Q: What is the target?

A: It is an addiction module antitoxin from Hyphomicrobiales.

Q: Here is its sequence: MDSKLPAVHPGEILREEYLVPFEIDPSQLASTLKVPSEDIDLLIKEATPISAELALKLAKYFRTSPEFWMHMQASYDLKTQAAAMKAELDKIPEIEAA

And here are the VH and VL of the starting antibody Fv: VH: QVQLQESGPGLVKPSETLSLTCTVSGFSVSDDNLHWVRQAPGKGLEWLGVIRPTGKTFYNTPFTSRLTISVDTSKNQFSLKLSSVTAADTAVYYCARQDFSFDVHWGQGTLVTVSS VL: EIVLTQSPDFQSVTPKEKVTITCRASQSTFFLLHWYQQKPDQSPKLLIKHYNTLVSGIPSRFSGSGSGTDFTLTINSLEAEDAATYYCQQSYRMRYTFGQGTKLEIK

Modelled complex:
């Protein structure tokens, strides 16, 4: 029915693929990564974008690429913004070939 | 060394319950995501379900009414029960372990044949 | 449910060639796409995780790329030992699915 999935925030992936299944405490993760605990808390609540600094630290710790986190953030931003501004985008003409 | 080994009956009669055990070493069954995957002869891989370290289970939609995955921490084992089997359930059954970094280790697989 | 469709189903290849296998998802997998190798009578072996991350111990001739719904496994200089069936797999929201497989044979 719904062929359009909602945008997936990097915070959902951190929470649901890493923290919840493996019982990793967010405050302990923040301590291990040497970042403010608020940064992890806001990220897993999907309230802030992931920064490049945090993406690098998560990639090191969880043995992912940093691109995994940053591309996920970029995809989320584009999907949510495209939905929010569809009518505005529809008014922008395509450039004509020379 | 992470190792997984499936065990159980190789032959199960239709309508009965298929029961398999995965015995593991090199990790605790309470630490990782634990999967069952099957492969019918000459066919592709089919994910059956997972049990998380928390004990929460997720089953592939066609199996939600027939499949149970459970853990025995004292024996360092996890198990699969698939009820009401038919010939379509004939397959090689694999157990697999997936850790926090998404490294996946597989058992060698065991063939289960459903036949009268 | 996310359906993964691989292409080709089968490919006969010569050593040293560059080989590509594609995996198309019916919906975005959000980069939670993985690649496995399975040789006859063996268990699957994880090659690439999270679309582009090479698993430790896997030869560097294997690489993964893609975005959105379209993903590619590349073998840059095929070795004879790479004859196998390859599967893509997605892991989004614990609704894991596998592609149908791509069999590579050596000429």
């Amino acid at each position: 029915m719904d062929s359009k999935l909602p945008a997936v925030h990097p915070g959902e992936i951190l929470r649901e693929e890493y923290l919840v299944p493996f019982e990793i405490d967010p405050s302990q993760l923040a301590s291990t990564l040497k970042v403010p605990s608020e940064d992890i808390d806001l990220l897993i609540k999907e309230a802030t974008p992931i920064s490049a600094e945090l993406a690098l630290k998560l990639a090191k710790y969880f043995r992912t690429s940093p691109e995994f986190w940053m591309h996920m953030q970029a995809s989320y931003d584009l999907k949510t913004q495209a939905a929010a501004m569809k009518a505005e985008l529809d008014k922008i003409p395509e450039i004509e070939a020379a | 060394q992470v190792q997984l080994q499936e065990s159980g009956p190789g032959l199960v009669k239709p309508s009965e319950t298929l029961s398999l055990t995965c015995t593991v070493s090199g990790f605790s069954v309470s630490d990782d995501n634990l999967h069952w995957v099957r492969q019918a002869p000459g066919k592709g891989l089919e994910w059956l379900g997972v049990i998380r370290p928390t004990g929460k289970t997720f089953y592939n939609t066609p199996f939600t009414s027939r499949l149970t995955i459970s853990v025995d921490t004292s024996k360092n084992q996890f198990s699969l029960k698939l009820s009401s089997v038919t010939a379509a359930d004939t397959a090689v059954y694999y157990c697999a372990r997936q850790d926090f970094s998404f490294d996946v280790h597989w058992g060698q697989g065991t063939l289960v044949t459903v036949s009268s | 449910e996310i359906v993964l469709t691989q292409s080709p189903d089968f490919q006969s290849v010569t050593p040293k060639e560059k080989v590509t296998i594609t995996c198309r998802a019916s919906q975005s997998t959000f980069f939670l796409l993985h690649w496995y190798q399975q040789k006859p009578d063996q268990s699957p072996k994880l090659l690439i995780k999270h679309y582009n991350t090479l698993v430790s111990g896997i030869p560097s001739r294997f690489s993964g790329s893609g975005s959105g719904t379209d993903f590619t496994l590349t073998i840059n200089s095929l070795e004879a030992e790479d004859a196998a069936t390859y599967y893509c797999q997605q892991s989004y929201r614990m609704r894991y699915t596998f592609g149908q497989g791509t069999k590579l044979e050596i000429k």

What is the site like?

A: It spans helices and loops, including acidic Glu12, Glu16 and Glu17, nonpolar Pro21, Phe22, Phe62 and Phe68, and polar Arg63, Ser65 and His71. Numbering is sequential along each chain, and binder residues are marked VH or VL. All structures and binding changes here are computed, with no measurement to confirm them. Each design is built on and compared with the parent, meaning the best design so far.

Q: Does changing VL tyrosine 51 to alanine make the binder less effective?

A: Yes, it is predicted to be less effective. In the parent, VL Tyr51 in CDR-L2 hydrogen bonds to target His71. Alanine has neither the ring nor the hydroxyl, which may explain the loss, but the new pose is too uncertain to describe.

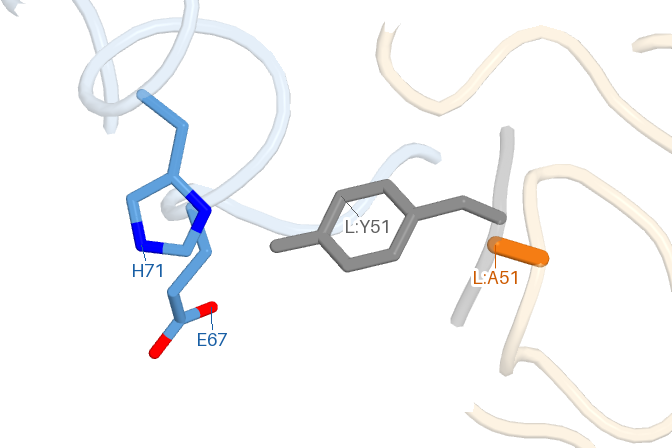
VL tyrosine 51 (gray) to alanine (orange), with target Glu67 and His71 (blue). In every panel, a dashed line is a polar contact in that particular model; the text goes by what most predictions agree on, which may be fewer bonds.

Q: What happens to binding if we change VL tyrosine 51 to lysine?

A: Predicted binding gets weaker. Lysine is long and can donate hydrogen bonds, but a flexible, charged chain seems a poor substitute for tyrosine beside target His71. No reliable pose emerges, so its contacts are unknown.

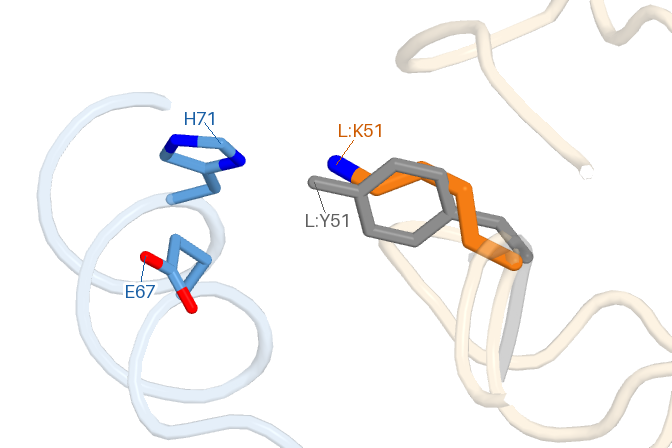
VL tyrosine 51 to lysine, laid onto the parent's pose, with target Glu67 and His71.

Q: Does VL tyrosine 51 to histidine improve recognition of the target?

A: No, modelled recognition worsens, and the pose is again uncertain. Histidine offers a polar ring but has a shorter reach. The three replacements together suggest that tyrosine's ring and hydroxyl suit the approach to target His71, and the starting design remains the parent.

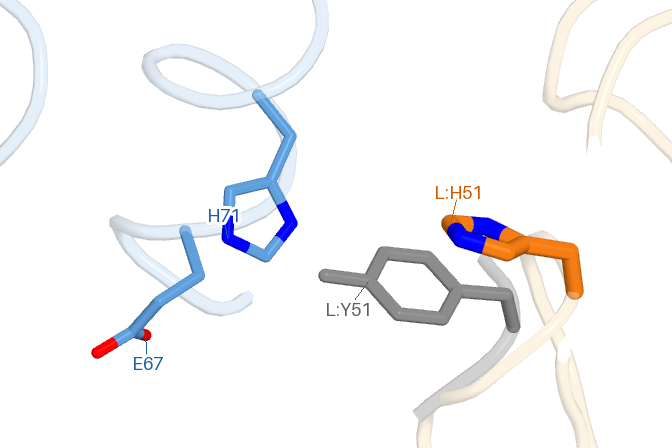
VL tyrosine 51 to histidine, with target Glu67 and His71.

Q: Does VH asparagine 33 to phenylalanine make the binder less effective?

A: No, it is predicted to be about equally effective. In CDR-H1, asparagine only grazes target Pro21 and Phe22, while phenylalanine rests against both. However, VH Pro53 leaves target Pro21, and VH Arg52 and VL Lys49 lose hydrogen bonds to the target backbone at Glu16 and Arg63. Gains and losses may cancel, and the change is not kept.

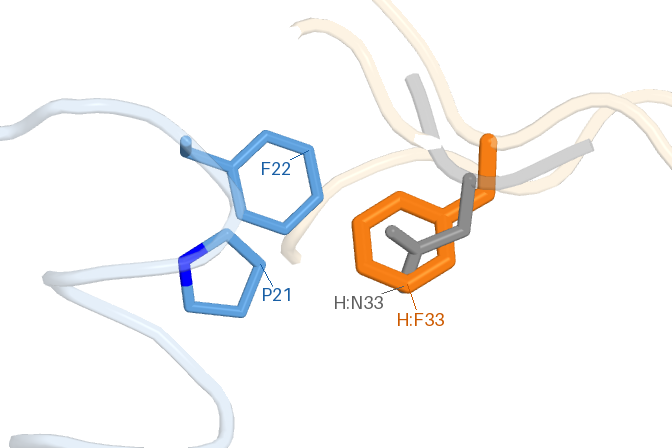
VH asparagine 33 to phenylalanine, with target Pro21 and Phe22.

Q: What happens if we go with VL methionine 94 to glutamine?

A: Predicted binding improves, and this becomes the parent. Methionine in CDR-L3 has no lasting target contact, whereas glutamine's amide hydrogen bonds to target Glu17 and the backbone of Glu16. VL Tyr92 also settles against target Glu12. These gains on the acidic helix apparently outweigh the loss of bonds from VL Lys49 and VL Thr53 to the target backbone.

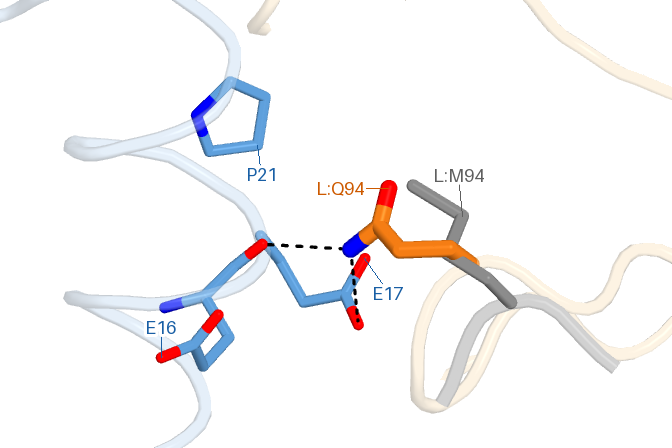
VL methionine 94 to glutamine, with target Glu16, Glu17 and Pro21.

Q: Do VH asparagine 33 to leucine and VL phenylalanine 30 to histidine together improve recognition?

A: Yes, predicted recognition improves greatly, and both pass into the parent. Leucine turns a glancing contact with target Phe22 into nonpolar packing, while histidine in CDR-L1 lies against target Val8 as phenylalanine does. VL Thr53 regains its bond to the target's Ser65 backbone, although VH Pro53, VL Leu32 and VL Tyr92 lose some packing. The contacts hardly explain so large a gain, and neither change can be credited alone.

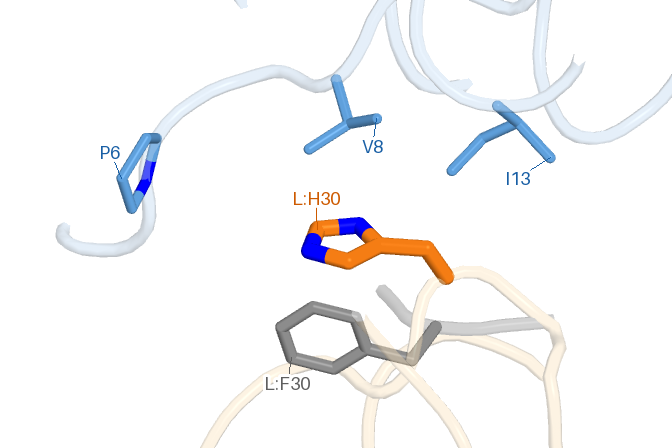
VL phenylalanine 30 to histidine, with target Pro6, Val8 and Ile13.

Q: Is the binder less effective with VH aspartate 32 to serine?

A: Yes, it is expected to bind less well, so aspartate stays. Either residue at this CDR-H1 position only brushes target Phe22, and the framework residue VL Lys49 even recovers its bond to the target's Arg63 backbone. The contacts leave the decline unexplained.

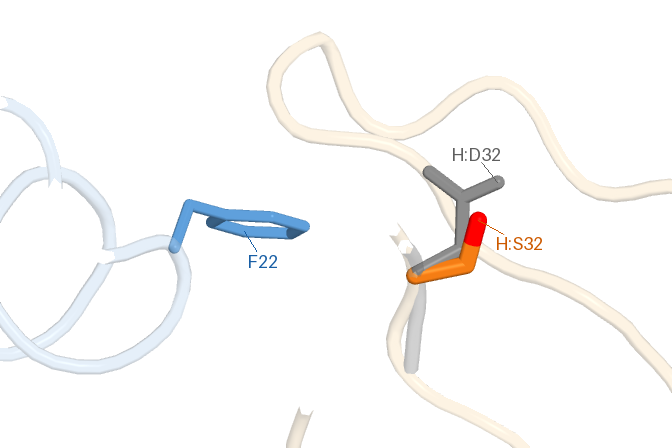
VH aspartate 32 to serine, with target Phe22.

Q: What happens to binding with VH phenylalanine 100 to tyrosine?

A: It is roughly unchanged in the prediction. Both rings sit against target Phe22 and Phe62 from CDR-H3, and the added hydroxyl finds no hydrogen bond to the target. The shared ring probably does the work on this nonpolar patch. The parent keeps phenylalanine.

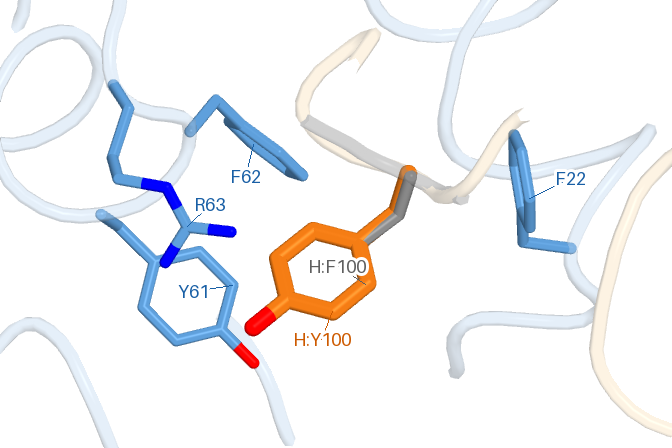
VH phenylalanine 100 to tyrosine, with target Phe22, Tyr61, Phe62 and Arg63.

Q: Does VH aspartate 31 to lysine confer better recognition?

A: No, computed recognition is essentially unaffected, and the parent stands. This CDR-H1 position only skims target Phe22 with either side chain. Tolerance of a full charge reversal suggests that it lies at the margin of the interface.

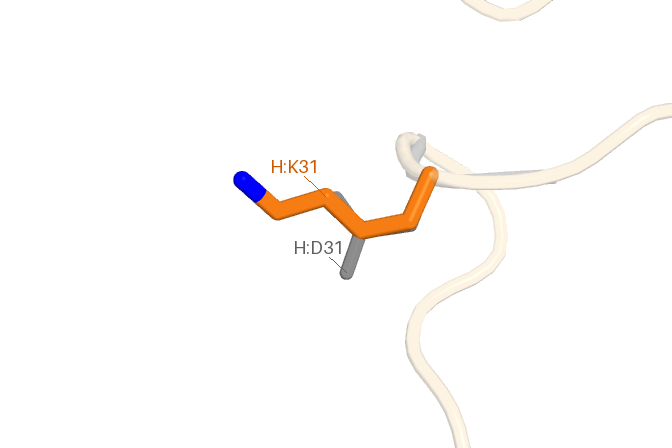
VH aspartate 31 to lysine, with no target residue close enough to be drawn.

Q: Does VL leucine 32 to isoleucine render the binder less effective?

A: Yes, predicted binding is weaker, so leucine stays. Both side chains reach from CDR-L1 to target Glu17 and Phe68. Isoleucine adds contact with target Ile13, and VL Lys49 bonds to the target's Arg63 backbone, so the contacts do not account for the loss. Branching nearer the backbone may simply fit less comfortably.

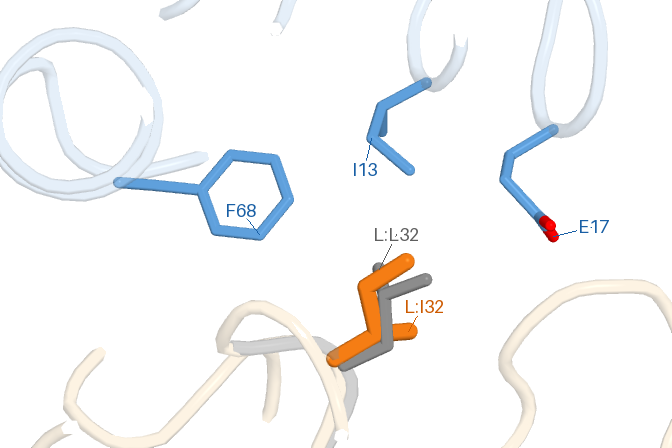
VL leucine 32 to isoleucine, with target Ile13, Glu17 and Phe68.

Q: What happens if we combine VH threonine 54 to tyrosine with VL tyrosine 92 to lysine?

A: Modelled binding gets weaker, and neither is kept. VH position 54 in CDR-H2 meets target Glu23 either way. In CDR-L3, VL Tyr92 lies against target Val8 and Ile13 and hydrogen bonds to Glu12, whereas lysine scarcely reaches target Glu17. Target His71 also loses its contacts with VL Phe31 and VL Tyr51, and target Tyr18 its bond with VL His50. The lysine looks the likelier cause, despite its acidic neighbours, but no design separates the changes.

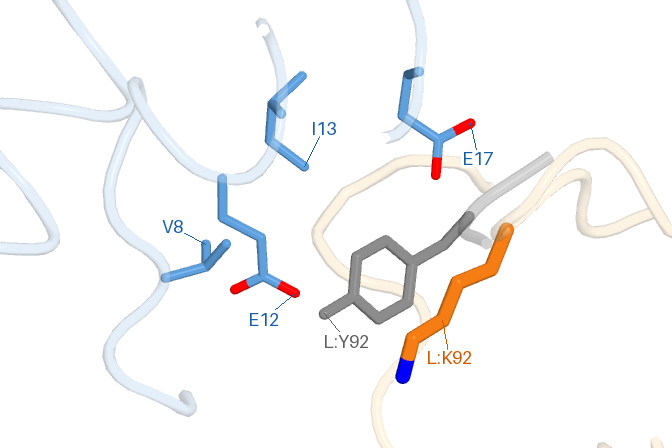
VL tyrosine 92 to lysine, with target Val8, Glu12, Ile13 and Glu17.

Q: Does pairing VH arginine 52 to tyrosine with VL phenylalanine 31 to leucine improve recognition?

A: No, predicted recognition worsens sharply, and the parent stands. In CDR-H2, tyrosine lies against target Pro21 just as arginine does. In CDR-L1, leucine retains target Phe68 and His71 but misses Met72. Losing the broad aromatic face may matter, as may losing a positive charge near an acidic surface, but their shares cannot be told apart.

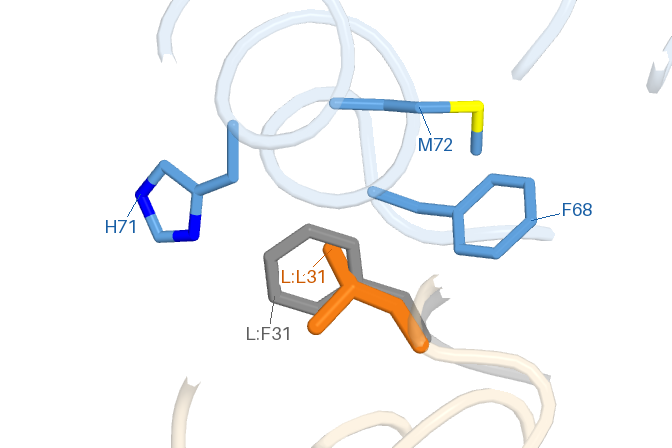
VL phenylalanine 31 to leucine, with target Phe68, His71 and Met72.

Q: Does VL asparagine 52 to valine make the binder less effective?

A: Yes, it is computed to be less effective, so asparagine stays. Its amide in CDR-L2 hydrogen bonds to target Ser65, which nonpolar valine only grazes. New packing of VL Phe31 against target Ser75 and VL Arg93 against target Glu16 apparently cannot make up for that bond.

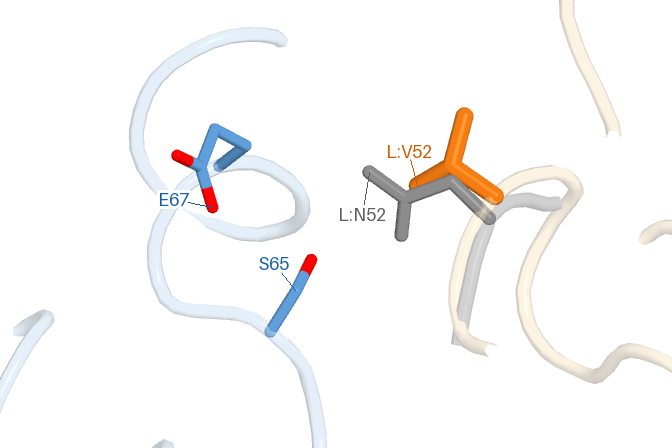
VL asparagine 52 to valine, with target Ser65 and Glu67.

Q: What happens to binding if we go with VL arginine 93 to lysine?

A: Very little, according to the prediction, and arginine is retained. This CDR-L3 residue keeps the hydrogen bond from its own backbone to target Glu17 but loses its salt bridge to target Glu12. Bonds from CDR-L2 to target Tyr18 and Ser65 also disappear. The contacts do not explain why this costs so little.

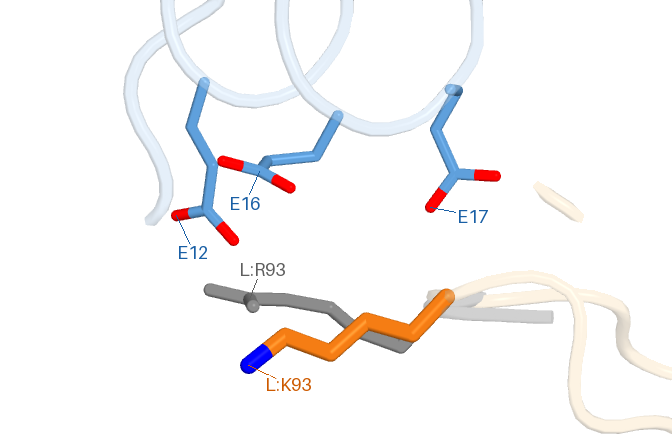
VL arginine 93 to lysine, with target Glu12, Glu16 and Glu17.

Q: Does VH serine 101 to threonine confer improved recognition?

A: Yes, predicted recognition improves, and this becomes the parent. Serine in CDR-H3 touches and hydrogen bonds to target Arg63. Threonine gives up that bond but nestles against both target Phe62 and Arg63, while VH Phe100 gains contact with target Tyr61. The extra methyl group probably helps the loop fit this aromatic patch.

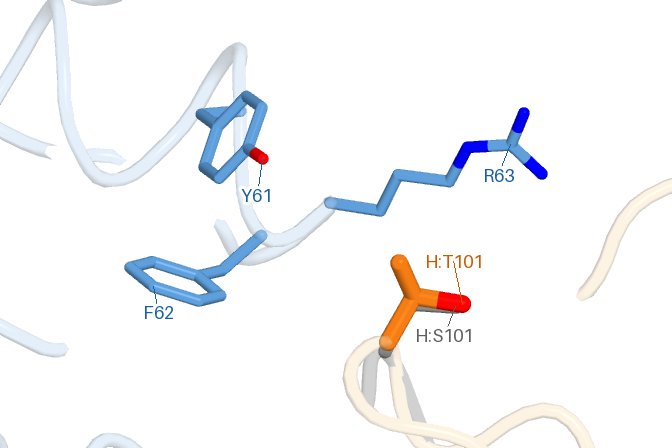
VH serine 101 to threonine, with target Tyr61, Phe62 and Arg63.

Q: Does VL glutamine 27 to tyrosine leave the binder less effective?

A: No, it is expected to be about as effective, and the change is not kept. Either residue in CDR-L1 rests against target Leu5. The larger ring seems to add little, even with VL Tyr92 gaining packing against target Glu12.

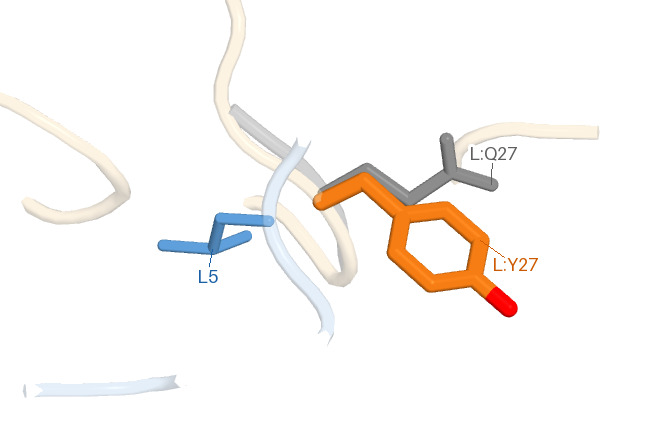
VL glutamine 27 to tyrosine, with target Leu5.

Q: Which design comes out best overall?

A: It combines VH asparagine 33 to leucine, VH serine 101 to threonine, VL phenylalanine 30 to histidine and VL methionine 94 to glutamine. It is predicted to bind far better than the start, with a confidently modelled interface.

Its sequence is: VH: QVQLQESGPGLVKPSETLSLTCTVSGFSVSDDLLHWVRQAPGKGLEWLGVIRPTGKTFYNTPFTSRLTISVDTSKNQFSLKLSSVTAADTAVYYCARQDFTFDVHWGQGTLVTVSS VL: EIVLTQSPDFQSVTPKEKVTITCRASQSTHFLLHWYQQKPDQSPKLLIKHYNTLVSGIPSRFSGSGSGTDFTLTINSLEAEDAATYYCQQSYRQRYTFGQGTKLEIK

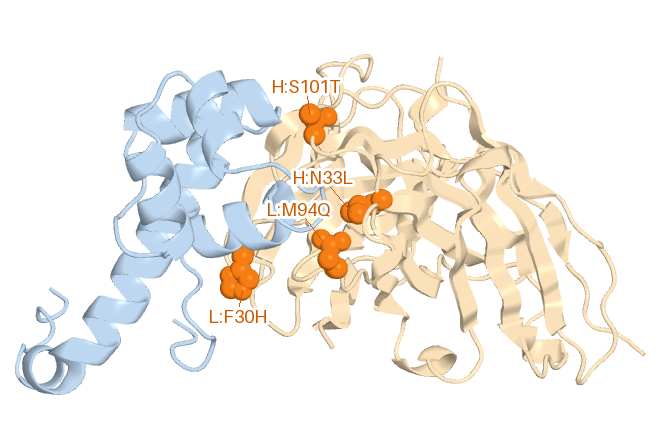
The whole final complex, with the target pale blue, the binder pale orange and the changed side chains as orange spheres.

Q: So what does this target want from a binder?

A: Around target Phe22 and Phe62, the predictions favor close nonpolar packing, with an aromatic ring at VH position 100 and threonine at VH position 101. They also favor VH Leu33 with VL His30, though only the pair has support.

Around target Phe68 and His71, they favor VL Tyr51, VL Leu32 and probably VL Phe31. Amides suit the polar spots, with VL Asn52 facing target Ser65 and VL Gln94 facing target Glu17. VL Tyr92 probably helps by both packing and hydrogen bonding near target Glu12 and Ile13.

The predictions argue against replacing VL Tyr51, putting isoleucine at VL position 32 or valine at VL position 52, and trading VH Asp32 for serine. Paired changes also suggest caution at VL Phe31, VL Tyr92, VH Arg52 and VH Thr54, while VH Asp31, VL Gln27 and VL Arg93 tolerate the replacements tried. Added bulk or extra contacts alone do not reliably improve predicted binding, so each side chain should match the shape and polarity of the patch it faces.